Engineer: The target is small ribosomal subunit protein uS10c: MKIRLQIKAYDYRLMNQVCDKICSIVTLTNANLKGPVPLPTRRKIYCVLRSPHVNKDAREHFEIKTYKRLIDIQNSSLQTIDSLKQLNLPAGIDLCVNFI

The starting nanobody, numbered sequentially along its chain, is: QVQLQESGGGLVQPGGSLRLSCAASGLTDRIEVDGWFRQAPGKEREFVAMIVVRYGTTDYADSVKGRFTISRDNGKNTVYLQMDSLKPEDTAVYYCAAIYNAGPTNSISNFGSSWGQGTQVTVSS

The predicted pose of the binder on its target:
């Protein structure tokens, strides 16, 4: 069975930690891992005015990055899915699953 | 939220054949994967076969490849295991299992699993 995971995070260090945990689970369940493959980073820029009086030099700019990675798991089992569900994902991680 | 009921087990001679059935009820349109596992006395439950509902992709344990065939009738929400060339080492309780998506997205937190109660297969002279 082939499982495709898509991982989204706002923090690259957190992303790396979760990917490492997934790789460990895959290795322990004797499945084969392909990836992780980085996907394009989404960037959103926000402009916040601190004053209603027009002073563009007082503006602040914020950037929010959304990191995405794709992991394919070959020769997976129901045990692999159960182990991944038991992995307590930190806040700020979204792990999506597709079966192929 | 998916209930599974196995049937078709029994006693068969070595070299014989059996066909197991697993009928699903409940959230049957949400099932993503159906599978078969088995447990012999004193052993851990082991994987036998699985089928991905959307694509029909199948996979088998090495010990049953070429002898067992999994199939699914999507209209009846029933999965089958055709077991041919049975050996005494195939003697076990066979369990049907399913993975289903109970939520609005494919986030892993929305997935659940269900097991049937098992059906006995005995291969003996």
């Amino acid at each position: 069975m082939k499982i495709r995971l898509q991982i989204k995070a706002y923090d690259y260090r957190l992303m790396n930690q979760v990917c490492d945990k997934i790789c460990s689970i895959v290795t322990l369940t004797n499945a084969n891992l392909k990836g992780p493959v980085p996907l394009p980073t989404r960037r959103k820029i926000y402009c916040v005015l601190r004053s209603p009086h027009v002073n563009k030099d007082a503006r602040e700019h914020f950037e929010i990055k959304t990191y995405k990675r794709l992991i394919d798991i070959q020769n997976s089992s129901l045990q692999t899915i159960d182990s991944l569900k038991q992995l307590n994902l930190p806040a700020g991680i979204d792990l999506c699953v597709n079966f192929i | 939220q998916v209930q599974l009921q196995e049937s078709g087990g029994g006693l068969v001679q070595p070299g014989g054949s059996l066909r197991l059935s697993c009928a699903a009820s409940g959230l049957t349109d949400r099932i993503e994967v159906d599978g078969w596992f088995r447990q012999a006395p004193g052993k851990e439950r082991e994987f036998v076969a699985m089928i991905v509902v959307r694509y029909g992709t199948t996979d088998y344990a090495d010990s049953v490849k070429g002898r067992f065939t999994i199939s699914r009738d999507n209209g009846k929400n029933t999965v089958y295991l055709q077991m041919d060339s049975l050996k005494p080492e195939d003697t076990a309780v066979y369990y049907c299992a399913a993975i289903y998506n109970a939520g609005p997205t494919n986030s892993i937190s929305n997935f659940g699993s269900s097991w049937g109660q098992g059906t006995q297969v005995t291969v003996s002279s």

Analyst: Every structure and binding outcome here is a computed prediction, not a measurement.

Engineer: The first step is Ile108Val, in the binder's CDR3. The isoleucine rests against target Leu84, Lys85, Leu95 and Val97, with a backbone hydrogen bond to Leu95. What happens?

Analyst: The edit is predicted to be tolerated, without a gain, so the parent sequence stays. Valine keeps all those contacts, suggesting that isoleucine's extra carbon adds little.

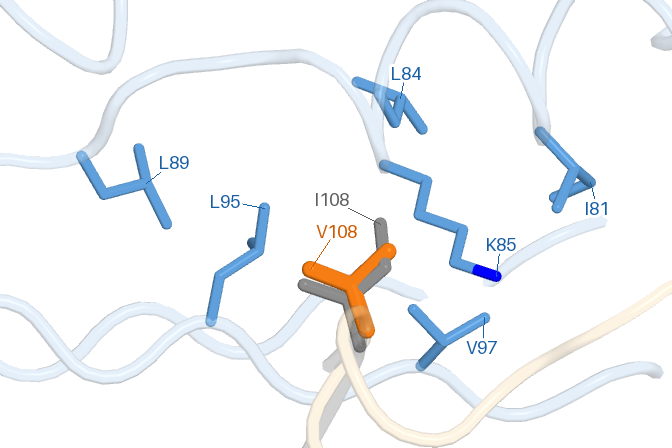
Ile108Val beside target Leu84, Lys85, Leu95 and Val97, with the old side chain gray, the new one orange and target residues blue. Each close-up shows one of several predicted models, with close polar atoms joined by dashes; only those that persist from model to model count as bonds in the text.

Engineer: What about Asp59Trp/Phe111Asn? In CDR2, Asp59 hydrogen-bonds to the backbone of target Met1. In CDR3, Phe111 lies against target Val97 and Phe99, and its backbone bonds to Lys85.

Analyst: The pair is predicted to weaken binding greatly and is dropped. No reliable bound arrangement emerges. Replacing a ring on a hydrophobic patch with a small polar group could be costly, but either edit may be responsible.

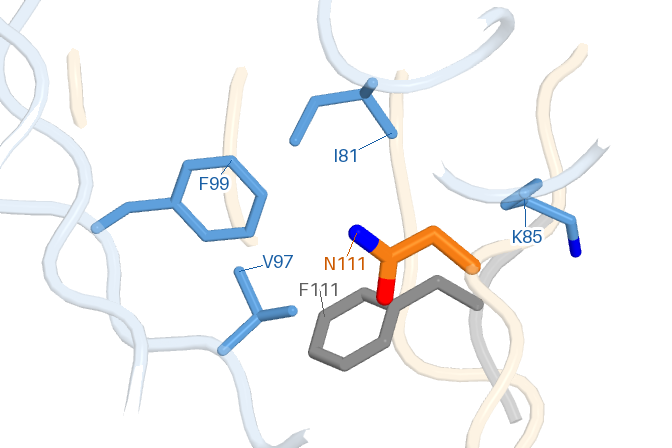
Phe111Asn overlaid on the parent's pose, near target Lys85, Val97 and Phe99.

Engineer: And Phe111Trp alone, changing the ring that meets target Val97 and Phe99?

Analyst: It is strongly disfavored by the calculation, and Phe111 stays. The binder again cannot be placed with confidence. Perhaps the larger indole does not fit where phenylalanine does.

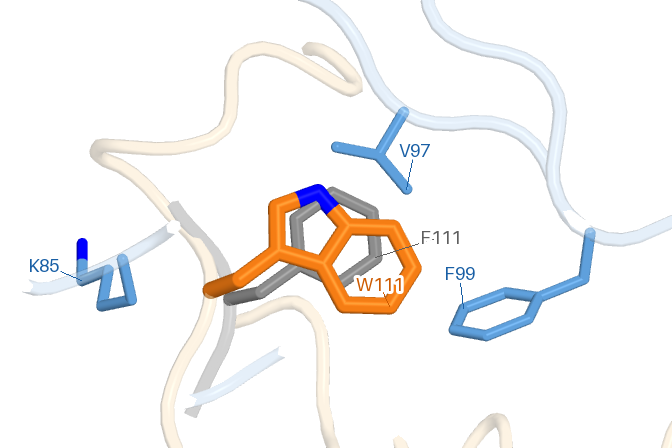
Phe111Trp with target Lys85, Val97 and Phe99.

Engineer: Next is Asp59Asn/Ser109Tyr. Asp59 bonds to target Met1, while Ser109 in CDR3 only grazes target Lys85.

Analyst: This variant is predicted to bind far more weakly and is set aside. There is no dependable structure to read contacts from. The lost charge near the target's amino terminus or tyrosine's bulk might be the cause.

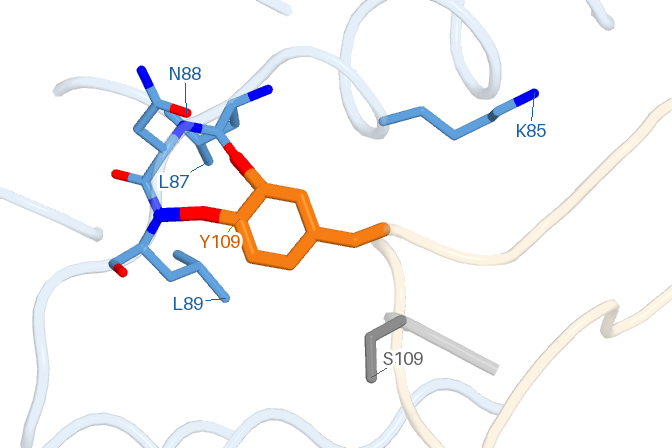
Ser109Tyr near target Lys85, Leu87, Asn88 and Leu89.

Engineer: How does Met50Glu/Ser107Arg fare? Met50 in CDR2 touches target Met1, and Ser107 in CDR3 sits at the fringe of target Asp94, Leu95 and Cys96.

Analyst: It is predicted to strengthen binding and becomes the parent sequence. Glu50 still touches Met1 and adds a hydrogen bond to its backbone, while Arg107 lies against Asp94 in a salt bridge. Binder Phe37 also reaches target Gln79, though binder Val52 leaves target Phe99 and Ile100. Both new polar pairings plausibly help, but their shares cannot be separated.

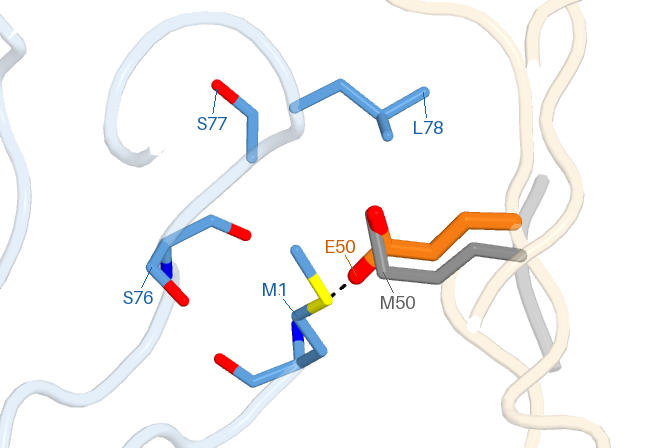
Met50Glu with target Met1, Ser76, Ser77 and Leu78.

Engineer: What does Ile108Val do in this parent, where the isoleucine still meets target Leu84, Lys85, Leu95 and Val97?

Analyst: Predicted binding is essentially unchanged, and the edit is not kept. Valine holds the same partners and the backbone bond, which probably explains the tie. Binder Phe37 slips off target Gln79 at no apparent cost.

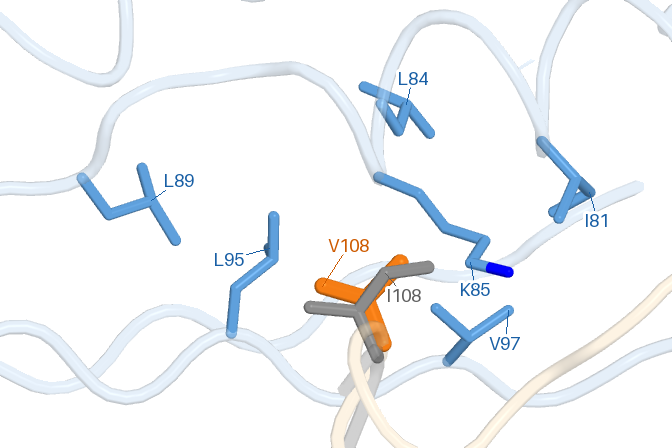
Ile108Val among target Leu84, Lys85, Leu95 and Val97.

Engineer: Then Asn106Leu, in CDR3. The asparagine touches target Cys96 and Val97, pairs backbone to backbone with Val97, and also hydrogen-bonds to Val97's backbone and to Asn98.

Analyst: It is predicted to be harmless but no better, so Asn106 remains. Leucine retains only the backbone pairing, while binder Val52 regains target Phe99 and Ile100. The main chain may matter more here than the side chain, or the regained contacts may offset the loss.

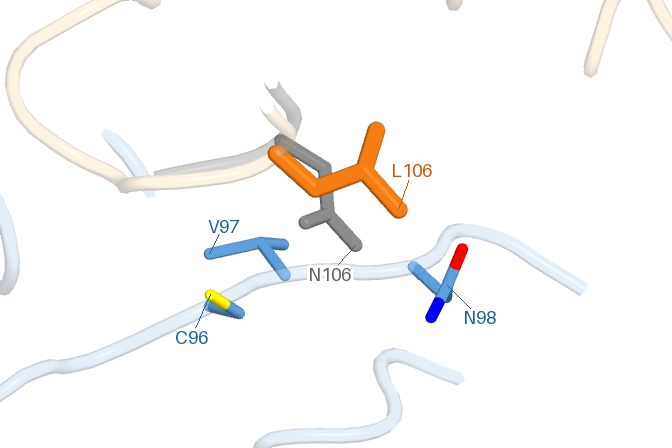
Asn106Leu alongside target Cys96, Val97 and Asn98.

Engineer: And Ile99Tyr/Asn106Leu? Binder Ile99, in CDR3, contacts Leu78 and Ile81 on the target's helix, and Asn106 has the strand contacts just described.

Analyst: The combination is predicted to be very damaging and is discarded. Tyr99 touches both helix residues plus target Phe99, Leu106 keeps only its backbone bond, and binder Phe111 loses target Val97. Since Asn106Leu alone is tolerated, suspicion falls on tyrosine, whose bulk and hydroxyl may disturb this hydrophobic cluster.

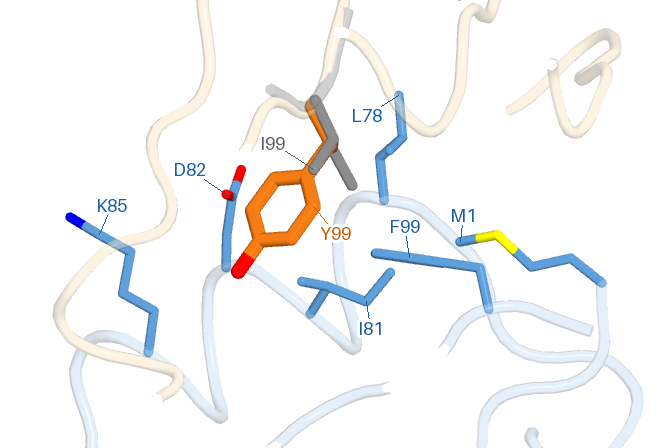
Ile99Tyr with target Met1, Leu78, Ile81 and Phe99.

Engineer: What about Glu32Val in CDR1, where the glutamate leans on target Phe99?

Analyst: The calculation neither favors nor disfavors it, and the parent sequence stands. Valine also touches Phe99, so that contact seems not to need a charge. Binder Val52 and Trp115 gain contacts while binder Phe37 and Ile99 lose some, perhaps balancing out.

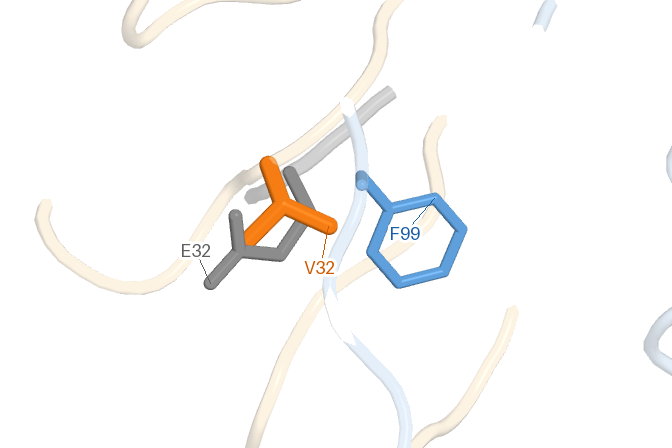
Glu32Val next to target Phe99.

Engineer: The next step is Gly112Glu in CDR3. The glycine scarcely reaches target Lys85.

Analyst: This edit is predicted to be helpful and is carried forward. Glu112 forms a salt bridge with Lys85, and pairing that positive charge on the helix is the likely benefit. Other contacts shift too: for example, binder Val52 returns to target Phe99 and Ile100, binder Ile99 trades target Ile81 for Met1, and binder Asp59 loses its hydrogen bond.

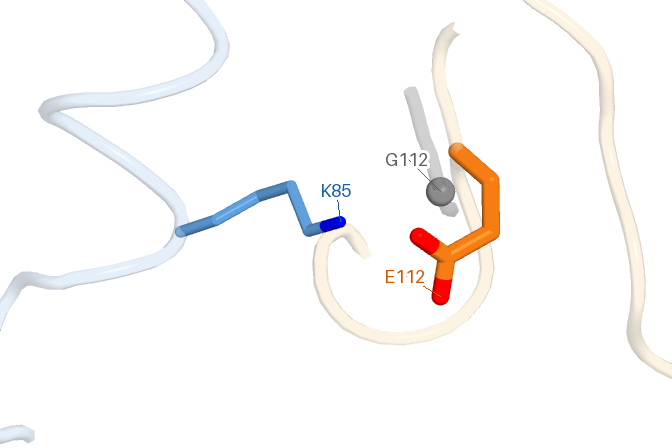
Gly112Glu beside target Lys85.

Engineer: How about Ile108Val/Ser113Phe? Ile108 sits against target Leu84, Lys85, Leu95 and Val97, and Ser113 in CDR3 has no consistent target contact.

Analyst: This variant is predicted to bind more tightly, and both edits enter the parent sequence. Val108 preserves the old contacts, while Phe113 covers target Leu78, Ile81 and Asp82. Ile108Val is neutral in earlier parents, so the gain probably comes from the ring burying more of the helix.

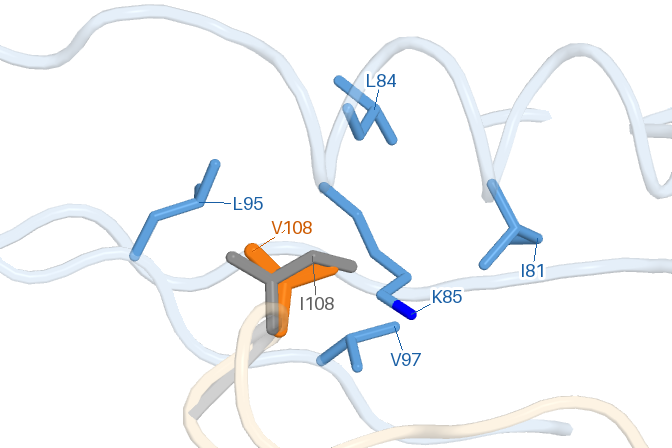
Ile108Val with target Ile81, Leu84, Lys85, Leu95 and Val97.

Engineer: Now Tyr55Arg/Val108Ile. Tyr55 in CDR2 touches target Ile100, and Val108 lies between the target's helix and strand.

Analyst: The pair is predicted to be tolerated, with no advantage, and is not adopted. Arg55 still touches Ile100, and Ile108 matches valine's contacts. Arginine's long aliphatic stem may stand in for the ring.

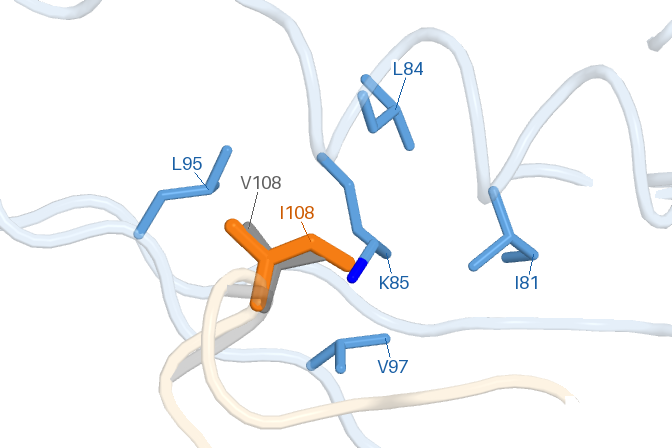
Val108Ile near target Leu84, Lys85, Leu95 and Val97.

Engineer: And Val108Ile by itself, where valine meets target Leu84, Lys85, Leu95 and Val97?

Analyst: Binding is predicted to stay about level, so Val108 remains. Isoleucine makes the same contacts, including the backbone bond to Leu95. Because undoing the valine edit costs nothing evident, the earlier gain can be assigned to Ser113Phe.

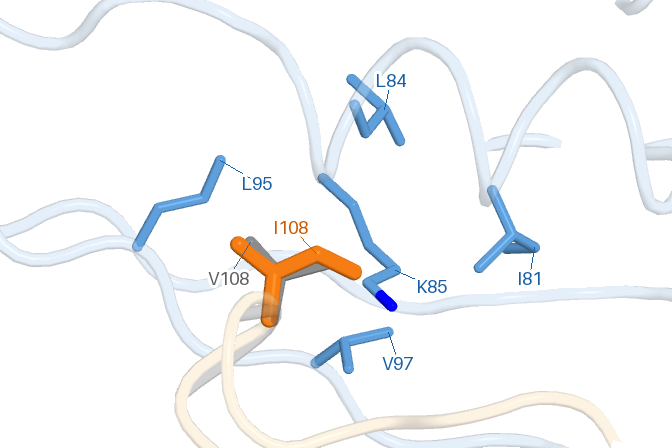
Val108Ile among target Ile81, Leu84, Lys85, Leu95 and Val97.

Engineer: What of Thr57Asn/Phe113Leu? Thr57 in CDR2 just brushes target Ile100, and Phe113 spans target Leu78, Ile81 and Asp82.

Analyst: It is predicted to weaken binding and is dropped. Asn57 remains marginal, while Leu113 reaches only Leu78. Binder Ile99, Val108 and Phe111 also lose target Met1, Lys85 and Val97, respectively. Reduced coverage of the helix is a plausible cause, though Thr57Asn may contribute.

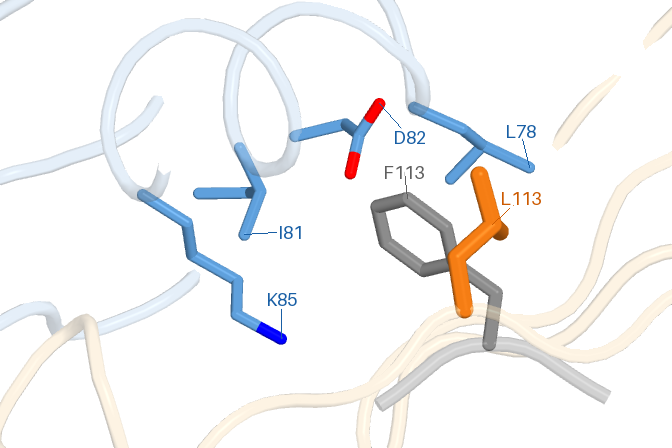
Phe113Leu with target Leu78, Ile81, Asp82 and Lys85.

Engineer: Next comes Ile99Leu/Arg107Val. Binder Ile99 now touches target Met1, Leu78 and Phe99, and Arg107 pairs with target Asp94.

Analyst: This is predicted to be very harmful, so the parent sequence holds. Val107 has no salt bridge and only skims target Leu95 and Cys96. Leu99 exchanges target Met1 for Ile81, and several other contacts rearrange. The missing charge pair, the altered shape at binder position 99, or both could explain it.

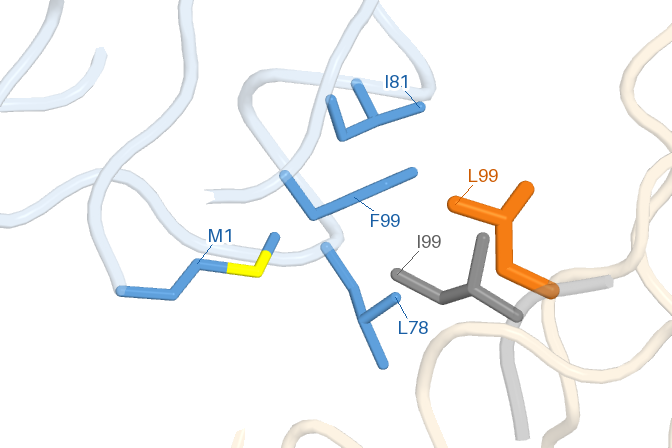
Ile99Leu with target Met1, Leu78, Ile81 and Phe99.

Engineer: And Thr57Ile/Ile99Val? Thr57 has its faint contact with target Ile100, and binder Ile99 meets target Met1, Leu78 and Phe99.

Analyst: The pair is heavily disfavored by the calculation and is not kept. Ile57 makes no lasting contact, and Val99 retains only Leu78. Binder Val33 gains target Leu78, but binder Val52 and Phe111 lose contacts with the target's strand. The shorter valine may underfill the hydrophobic cluster, although neither edit is isolated.

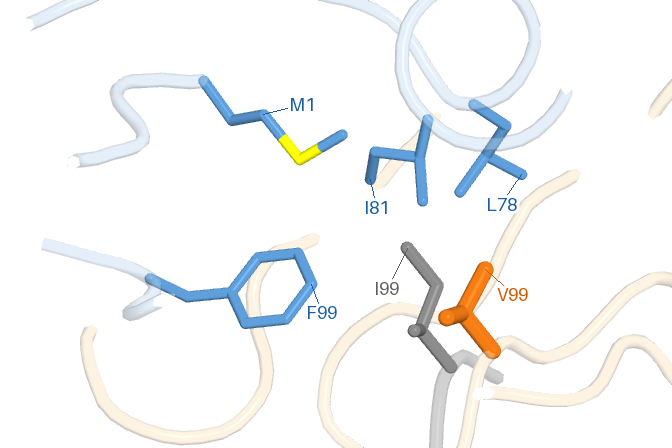
Ile99Val near target Met1, Leu78, Ile81 and Phe99.

Engineer: Which design is best overall?

Analyst: The one carrying Met50Glu/Ser107Arg/Ile108Val/Gly112Glu/Ser113Phe is predicted to bind far more tightly than the start, with a confidently modelled interface. Its sequence is: QVQLQESGGGLVQPGGSLRLSCAASGLTDRIEVDGWFRQAPGKEREFVAEIVVRYGTTDYADSVKGRFTISRDNGKNTVYLQMDSLKPEDTAVYYCAAIYNAGPTNRVSNFEFSWGQGTQVTVSS

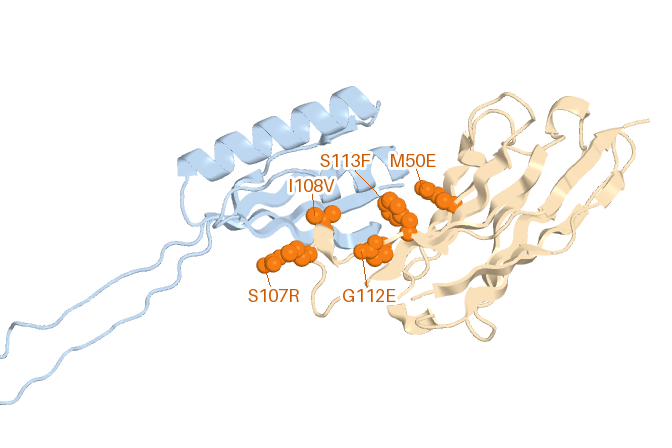
The final complex, with the target pale blue, the binder pale orange and side chains that differ from the start as orange spheres.

Engineer: So what does this target want from a binder?

Analyst: The predictions favor a CDR3 that covers the hydrophobic surface running from target Leu78, Ile81 and Leu84 on the helix to Leu95, Val97 and Phe99 on the strand. Binder Ile99, Phe111 and Phe113 do this along with either valine or isoleucine at 108, while the backbones of 106 and 108 hydrogen-bond to the strand.

Around that patch, they favor complementary polar groups: binder Glu112 for target Lys85 and, judged only as a pair, binder Arg107 for target Asp94 and binder Glu50 for the backbone of target Met1. Binder positions 32, 55 and 106 each tolerate the substitution tried.

They argue against enlarging binder Phe111 to tryptophan. Every variant replacing binder Ile99 also fares much worse, which suggests a need for isoleucine's particular shape, though each carries a second edit. With the same caveat, they discourage replacing binder Asp59, removing Arg107's charge, putting tyrosine at 109, or shrinking Phe111 or Phe113.